Interviewer: The target is the bacterial Rho-binding antiterminator: MKPEADQAYIPISCSIHDELLAAVMAKEPCELDCLSESGTMTRICGRIVDVYSRVGAEYLQLEDGTTLRLDRLRKFNGKSVHPA

The starting nanobody is: QVQLQESGGGLVQAGGSLRLSCAASERDNNRQLVGWFRQGPGKEREFAAAISIGLGSTYYADSVKGRFTISRDNDKNTVYLQMNSLKPDDTAVYYCAALVRIIDYARYSASIRIYWGQGTQVTVSS

Computed backbone of the complex, before any changes:
Amino acid sequence: MKPEADQAYIPISCSIHDELLAAVMAKEPCELDCLSESGTMTRICGRIVDVYSRVGAEYLQLEDGTTLRLDRLRKFNGKSVHPA
Amino acid sequence: QVQLQESGGGLVQAGGSLRLSCAASERDNNRQLVGWFRQGPGKEREFAAAISIGLGSTYYADSVKGRFTISRDNDKNTVYLQMNSLKPDDTAVYYCAALVRIIDYARYSASIRIYWGQGTQVTVSS
């Protein structure tokens, strides 16, 4: 049995990662378009307070405590986070 | 710990130019975002500009785009803010800040912290 969770984590581009960090520094609200667990595109808005990694995966944390694994992020402030 | 020292502030006439410098003491972390914030009289501290030390990418607030240029000198661990076409509204204390990754080796994790300089006064006379 080979579950889909065996797939490699594919990080976002370095330039988008830098933009996330710049947004933390600027303390400005951001728009995040991401896939929910049901596969639905949703938009989350808020200030990012941390961008962190744990055991091979990368996350962001919003000011309200919400966390998002970066491989579920599709757009950041209207910019695609995956190669074309 | 990262220590930041700003310099280059002072009094300048409107329309003039000024270059701020931010020297950092760190030598073991070349992957940081360094930037400038400013706080004018009676105002909240606001973002002005930042540069990725690793990638060289730059970021600017709308209020300074086209007038300010941020740059780096990796040999000296120094970041510069060139401020042109200065206006009285640019009068503020300018703070250097560094966003640095903090590694927790015991938990195989990393997160960020922002370190601040002491500030340098920029005054633009009419």

Designer: Every structure and outcome here is a computed prediction, not a laboratory measurement.

Interviewer: Numbering each chain sequentially, what about binder mutations I to V at positions 102 and 112, in CDR3?

Designer: I102 has no steady contact; I112 nestles against target L21, V24 and D50, its backbone hydrogen-bonding to D50. The pair is predicted to diminish binding. No reliable pose emerges, so contacts cannot explain why.

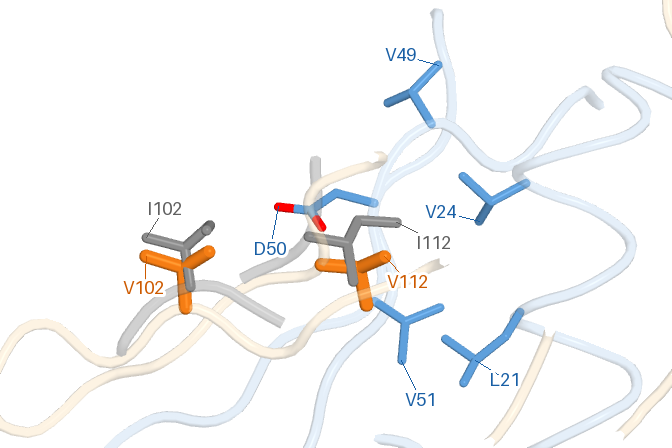
I to V at positions 102 and 112, with target L21, V24 and D50; old side chains are gray, new ones orange and target residues blue. In every panel, a dashed line is a polar contact in that particular model; the text follows the consensus of the predictions, so the two can differ.

Interviewer: In CDR2, L to G at position 55 and Y to D at position 59?

Designer: L55 touches target C14; Y59 covers target D18, E19 and A22. This is predicted to diminish binding. The placement is uncertain, but those target acids may repel aspartate.

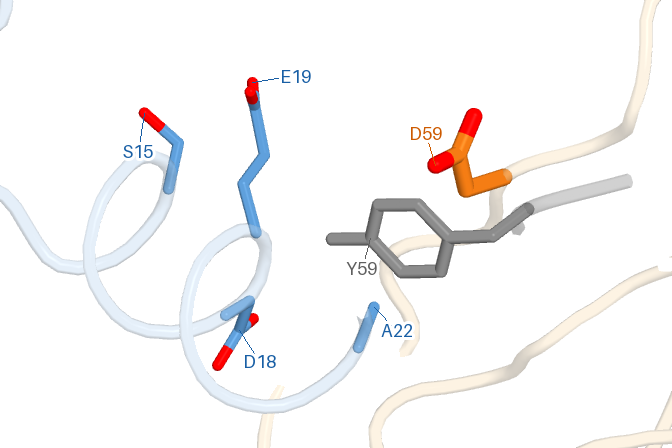
Y to D at position 59, with target D18, E19 and A22.

Interviewer: In CDR3, V to L at position 100 and Y to D at position 108?

Designer: V100 lacks steady contact; Y108 rests on target V55, their backbones hydrogen-bonded. Predicted to boost binding, this mutant becomes the best design so far. D108 keeps the backbone bond, and L100 still lacks a partner. Binder S52, L55 and R101 gain contacts with target D18, S15 and S53, respectively, though some other packing goes. The loops may settle better, but neither mutation can be credited alone.

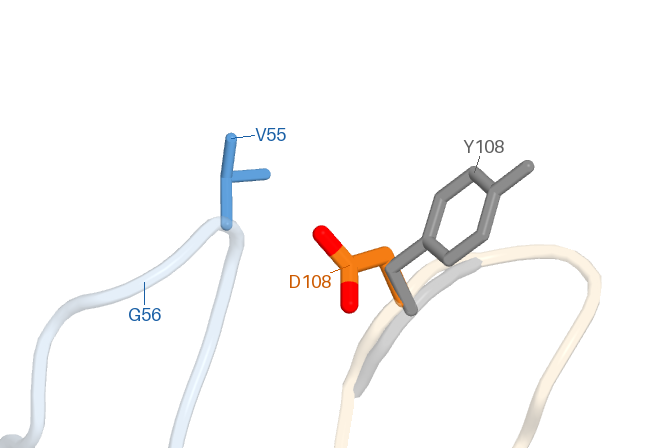
Y to D at position 108, with target V55 and G56.

Interviewer: On that background, L to K at position 33, A to V at position 50, L to N at position 55 and A to T at position 110?

Designer: CDR1's L33 touches target L21, A22 and M25, A50 grazes target M25, L55 meets target C14 and S15, and A110 pairs backbones with target S53. Together they are predicted to diminish binding. K33 forms a salt bridge with target D18 and T110 adds hydrogen bonds, but N55 loses its packing. Burying lysine may also be costly.

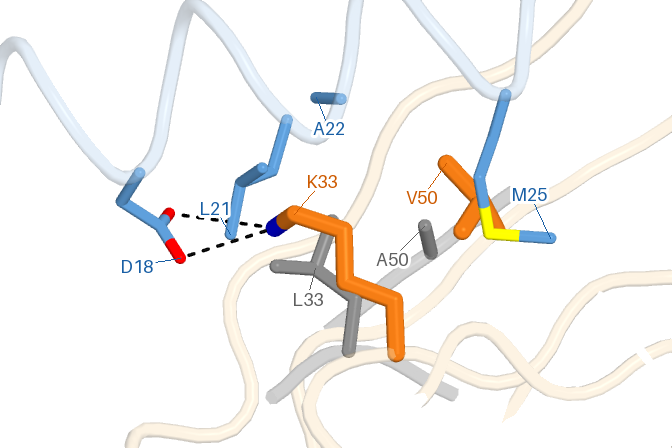
L to K at position 33 and A to V at position 50, with target D18 and M25.

Interviewer: L to W at position 33 and A to V at position 98?

Designer: L33 lies on the target's helix; A98 grazes target M25. The mutations are predicted to diminish binding. W33 hydrogen-bonds to target D18 but leaves M25, and binder L55 loses its packing. Tryptophan may be too bulky.

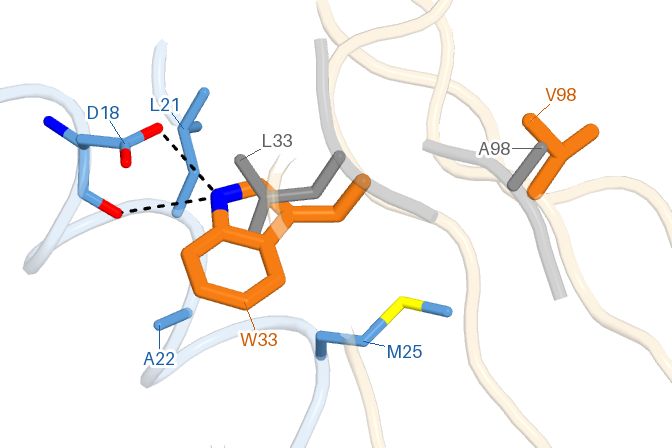
L to W at position 33 and A to V at position 98, with target D18 and M25.

Interviewer: A to V at position 50 and S to Q at position 52?

Designer: A50 grazes target M25; S52 hydrogen-bonds to target D18. Predicted binding is sharply diminished. V50 makes fuller contact, but Q52 loses the hydrogen bond, and binder Q32 and L55 lose packing. Glutamine is perhaps too long.

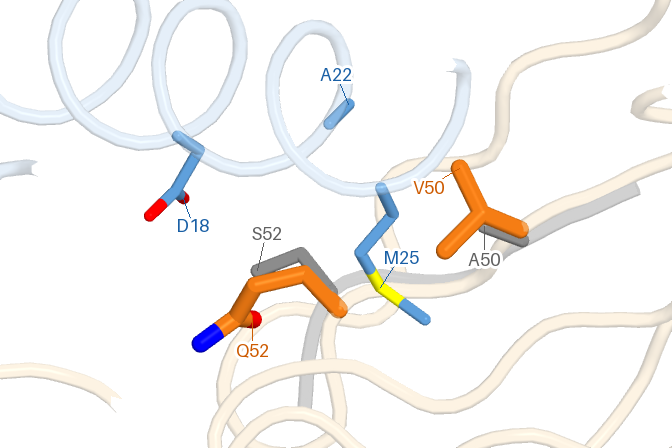
A to V at position 50 and S to Q at position 52, with target D18 and M25.

Interviewer: S to R at position 52, L to F at position 55, R to Q at position 101 and D to E at position 108?

Designer: S52, R101 and D108 hydrogen-bond to target D18, S53 and V55, respectively; L55 meets target C14 and S15. This set is predicted to diminish binding greatly. With no dependable pose, crowding in CDR2 is only a guess.

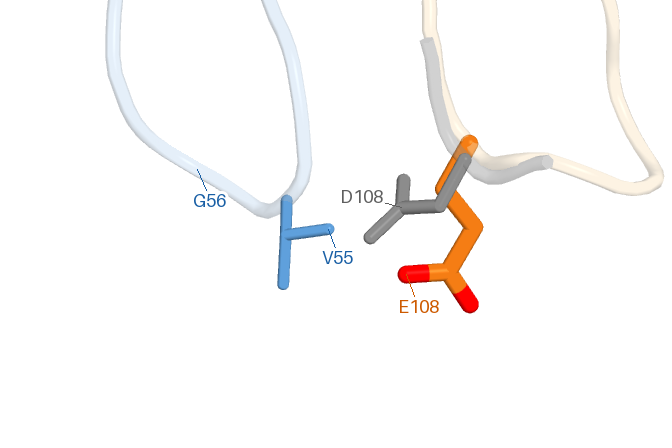
D to E at position 108, with target V55 and G56.

Interviewer: S to N at position 52, A to N at position 98, I to F at position 112 and I to V at position 114?

Designer: S52 bonds to target D18, A98 and I114 skim target M25, and I112 meets target L21, V24 and D50. These are predicted to diminish binding severely. The complex is uncertain, leaving the cause unresolved.

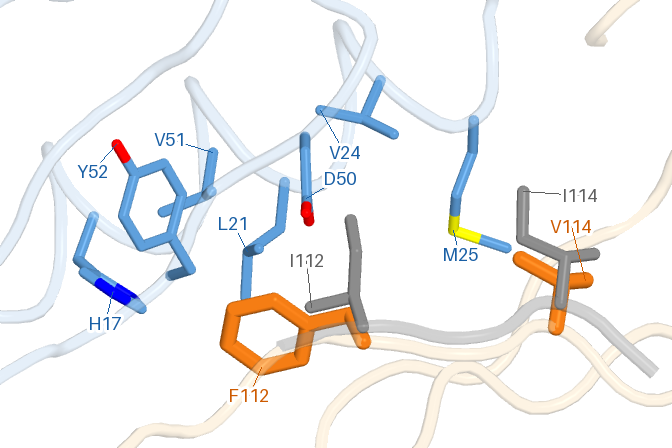
I to F at position 112 and I to V at position 114, with target L21, M25 and D50.

Interviewer: R to L at position 101, R to Y at position 107, D to N at position 108 and I to V at position 112?

Designer: R107 lacks steady contact; R101, D108 and I112 bond to target S53, V55 and D50, respectively. The combination is predicted to diminish binding. L101 cannot keep arginine's hydrogen bond, which may contribute, and V112 no longer reaches target L21 or V24.

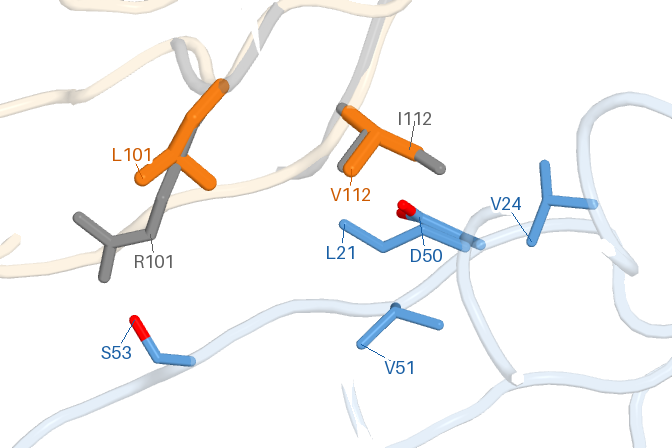
R to L at position 101 and I to V at position 112, with target D50 and S53.

Interviewer: D to M at position 108, A to N at position 110, and I to V at positions 112 and 114?

Designer: The first three bond through their backbones to target V55, S53 and D50; I114 skims target M25. This mutant is predicted to diminish binding. V114 contacts that methionine more fully, but M108 loses its backbone bond, possibly loosening CDR3.

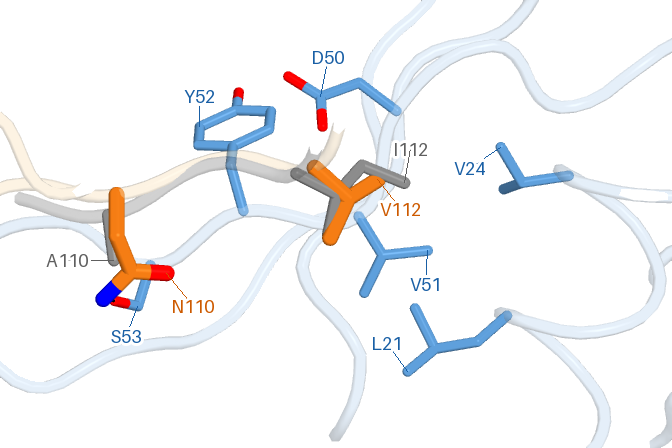
A to N at position 110 and I to V at position 112, with target D50 and S53.

Interviewer: A to T at position 50, L to Y at position 55, L to I at position 99 and I to L at position 112?

Designer: A50 grazes target M25, L55 meets target C14 and S15, L99 covers target L21 and M25, and I112 spans target L21, V24 and D50. Binding is predicted to diminish greatly. Packing largely survives, so the contacts offer little explanation.

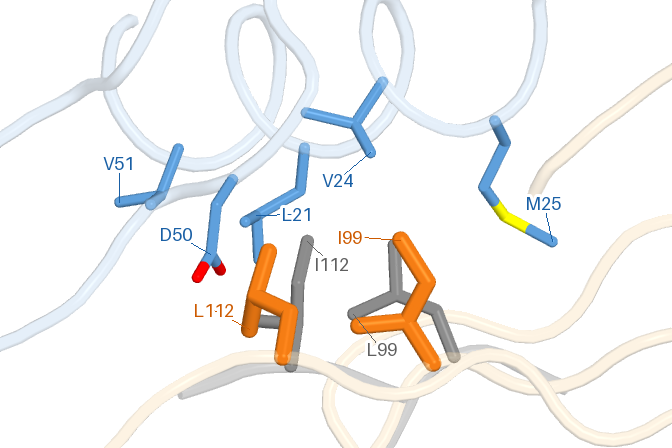
L to I at position 99 and I to L at position 112, with target L21, V24 and M25.

Interviewer: L to D at position 55 and S to R at position 111?

Designer: L55 touches target C14 and S15; S111 brushes target D50, V51 and Y52. The pair is predicted to diminish binding. R111 gains a salt bridge with target D50, but repulsion between D55 and target D18 may outweigh it.

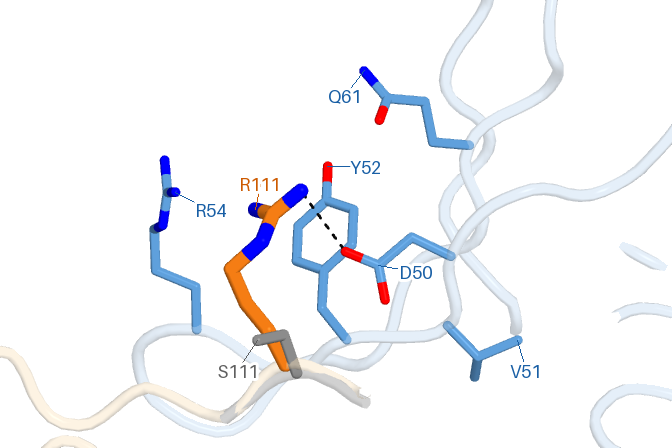
S to R at position 111, with target D50 and Y52.

Interviewer: D to Y at position 108 and I to V at position 112?

Designer: D108 bonds to target V55; I112 touches target L21 and V24 and bonds to D50. This is predicted to diminish binding sharply. Y108 keeps its bond, but V112 retains only target L21, suggesting that this combination loosens the hold on the target's strand.

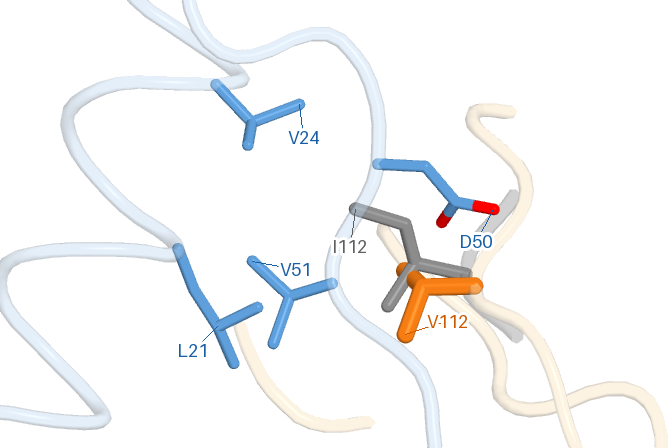
I to V at position 112, with target L21, V24 and D50.

Interviewer: S to N at position 52 and S to A at position 111?

Designer: S52 bonds to target D18; S111 brushes the target's strand. Predicted binding is diminished. N52 keeps the bond, but binder L55 loses its packing, perhaps because the larger side chain shifts CDR2.

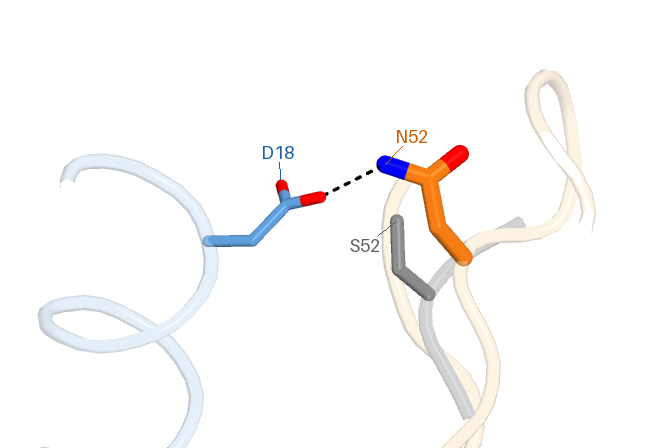
S to N at position 52, with target D18.

Interviewer: G to A at position 35 and I to D at position 114?

Designer: Both original residues lightly touch target M25. Replacing them is predicted to diminish binding greatly. No trustworthy pose results; crowding or charge beside the nonpolar methionine could be responsible.

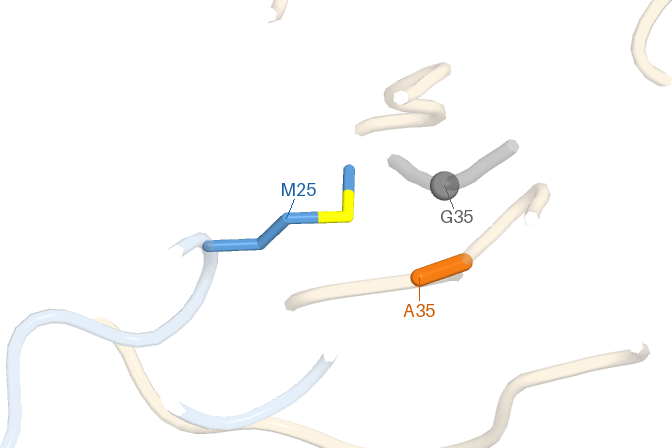
G to A at position 35, with target M25.

Interviewer: R to I at position 31, S to T at positions 109 and 111, and I to V at position 112?

Designer: R31 lacks steady contact, S109 skims target S53 and R54, S111 brushes target D50 through Y52, and I112 meets target L21, V24 and D50. This mutant is predicted to boost binding and becomes the best design so far. T109 rests against target R54, T111 hydrogen-bonds to target D50, and I31 has no partner. V112 keeps only target D50, while binder L99 picks up target V24. Threonine favors extended backbones and may steady the strand pairing, though no mutation is isolated.

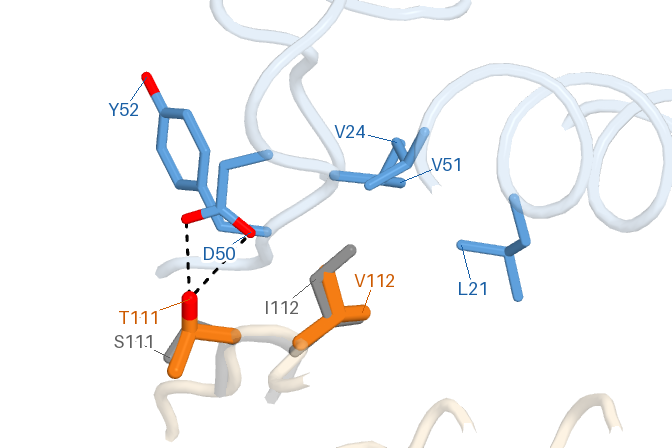
S to T at position 111 and I to V at position 112, with target D50 and Y52.

Interviewer: From there, Q to L at position 32, S to N at position 52, D to L at position 108 and T to N at position 109?

Designer: The originals contact target L21, D18, V55 and R54, respectively. The mutations are predicted to diminish binding. L108 loses the backbone bond and binder L55 loses its packing, which may outweigh new hydrogen bonds to target D18.

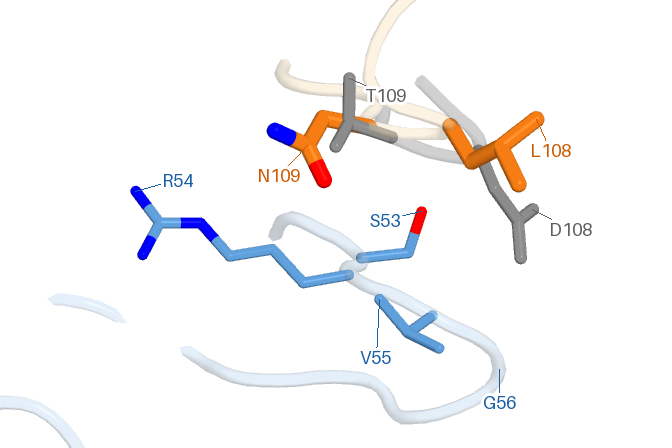
D to L at position 108 and T to N at position 109, with target R54 and V55.

Interviewer: Y to V at position 59 and D to W at position 108?

Designer: Y59 covers target E19 and A22; D108 bonds to target V55. This pair is predicted to diminish binding severely. Both replacements merely graze the target, probably weakening two separate anchors.

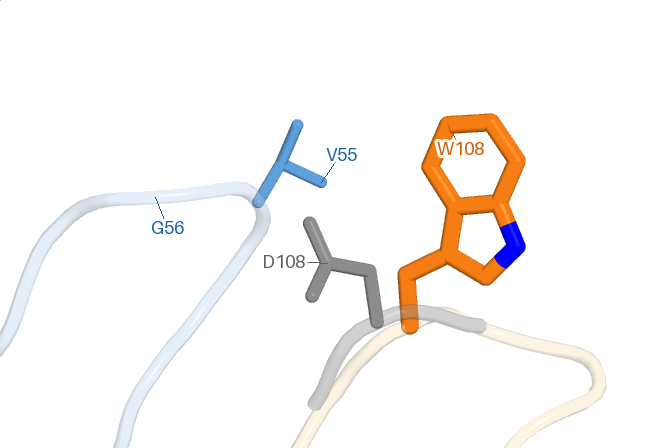
D to W at position 108, with target V55 and G56.

Interviewer: L to D at position 33, Y to K at position 59, L to I at position 99 and A to S at position 110?

Designer: L33 and L99 share target L21 and M25, Y59 covers target E19 and A22, and A110 bonds to target S53. Together they are predicted to diminish binding greatly. The pose is unreliable, but aspartate likely suits that nonpolar patch poorly.

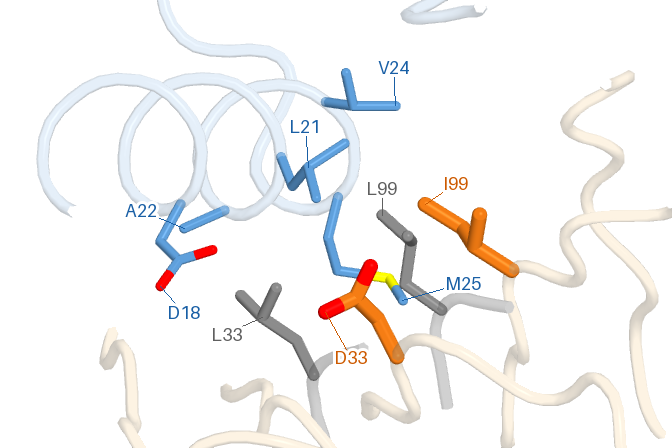
L to D at position 33 and L to I at position 99, with target L21 and M25.

Interviewer: Which design is best overall?

Designer: The one carrying I31, L100, D108, T109, T111 and V112. Its mutations are predicted to boost binding greatly over the start, with a confidently modelled interface: QVQLQESGGGLVQAGGSLRLSCAASERDNNIQLVGWFRQGPGKEREFAAAISIGLGSTYYADSVKGRFTISRDNDKNTVYLQMNSLKPDDTAVYYCAALLRIIDYARDTATVRIYWGQGTQVTVSS

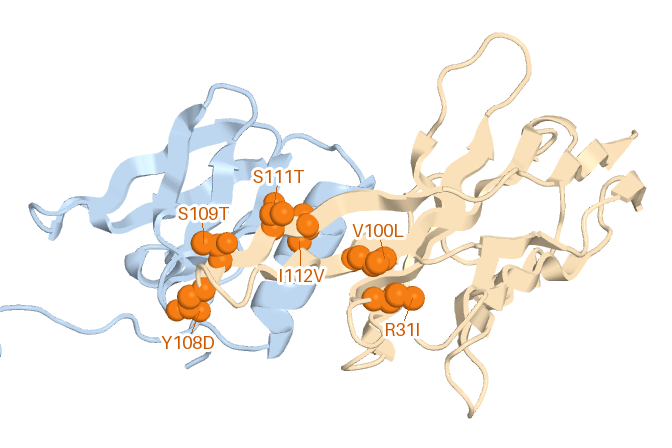
The final complex, with the target pale blue, the binder pale orange and mutated side chains as orange spheres.

Interviewer: What does this target want from a binder?

Designer: The predictions favor nonpolar side chains, binder L33, F37, F47 and L99, over the target's helical patch around L21 and M25. Nearby, they favor small, polar S52 bonding to target D18, leucine at 55 against target C14 and S15, and aromatic Y59 over target E19 and A22.

In CDR3, they favor backbone bonds from binder D108, A110 and V112 to target V55, S53 and D50, with threonines at 109 and 111 engaging target R54 and D50.

Because mutations come in groups, the cautions are inferences: avoid charge against the nonpolar patch, acids near target D18 and E19, larger residues at binder positions 33 and 52, and replacements at 108 that lose its backbone bond. An added salt bridge does not guarantee better predicted binding.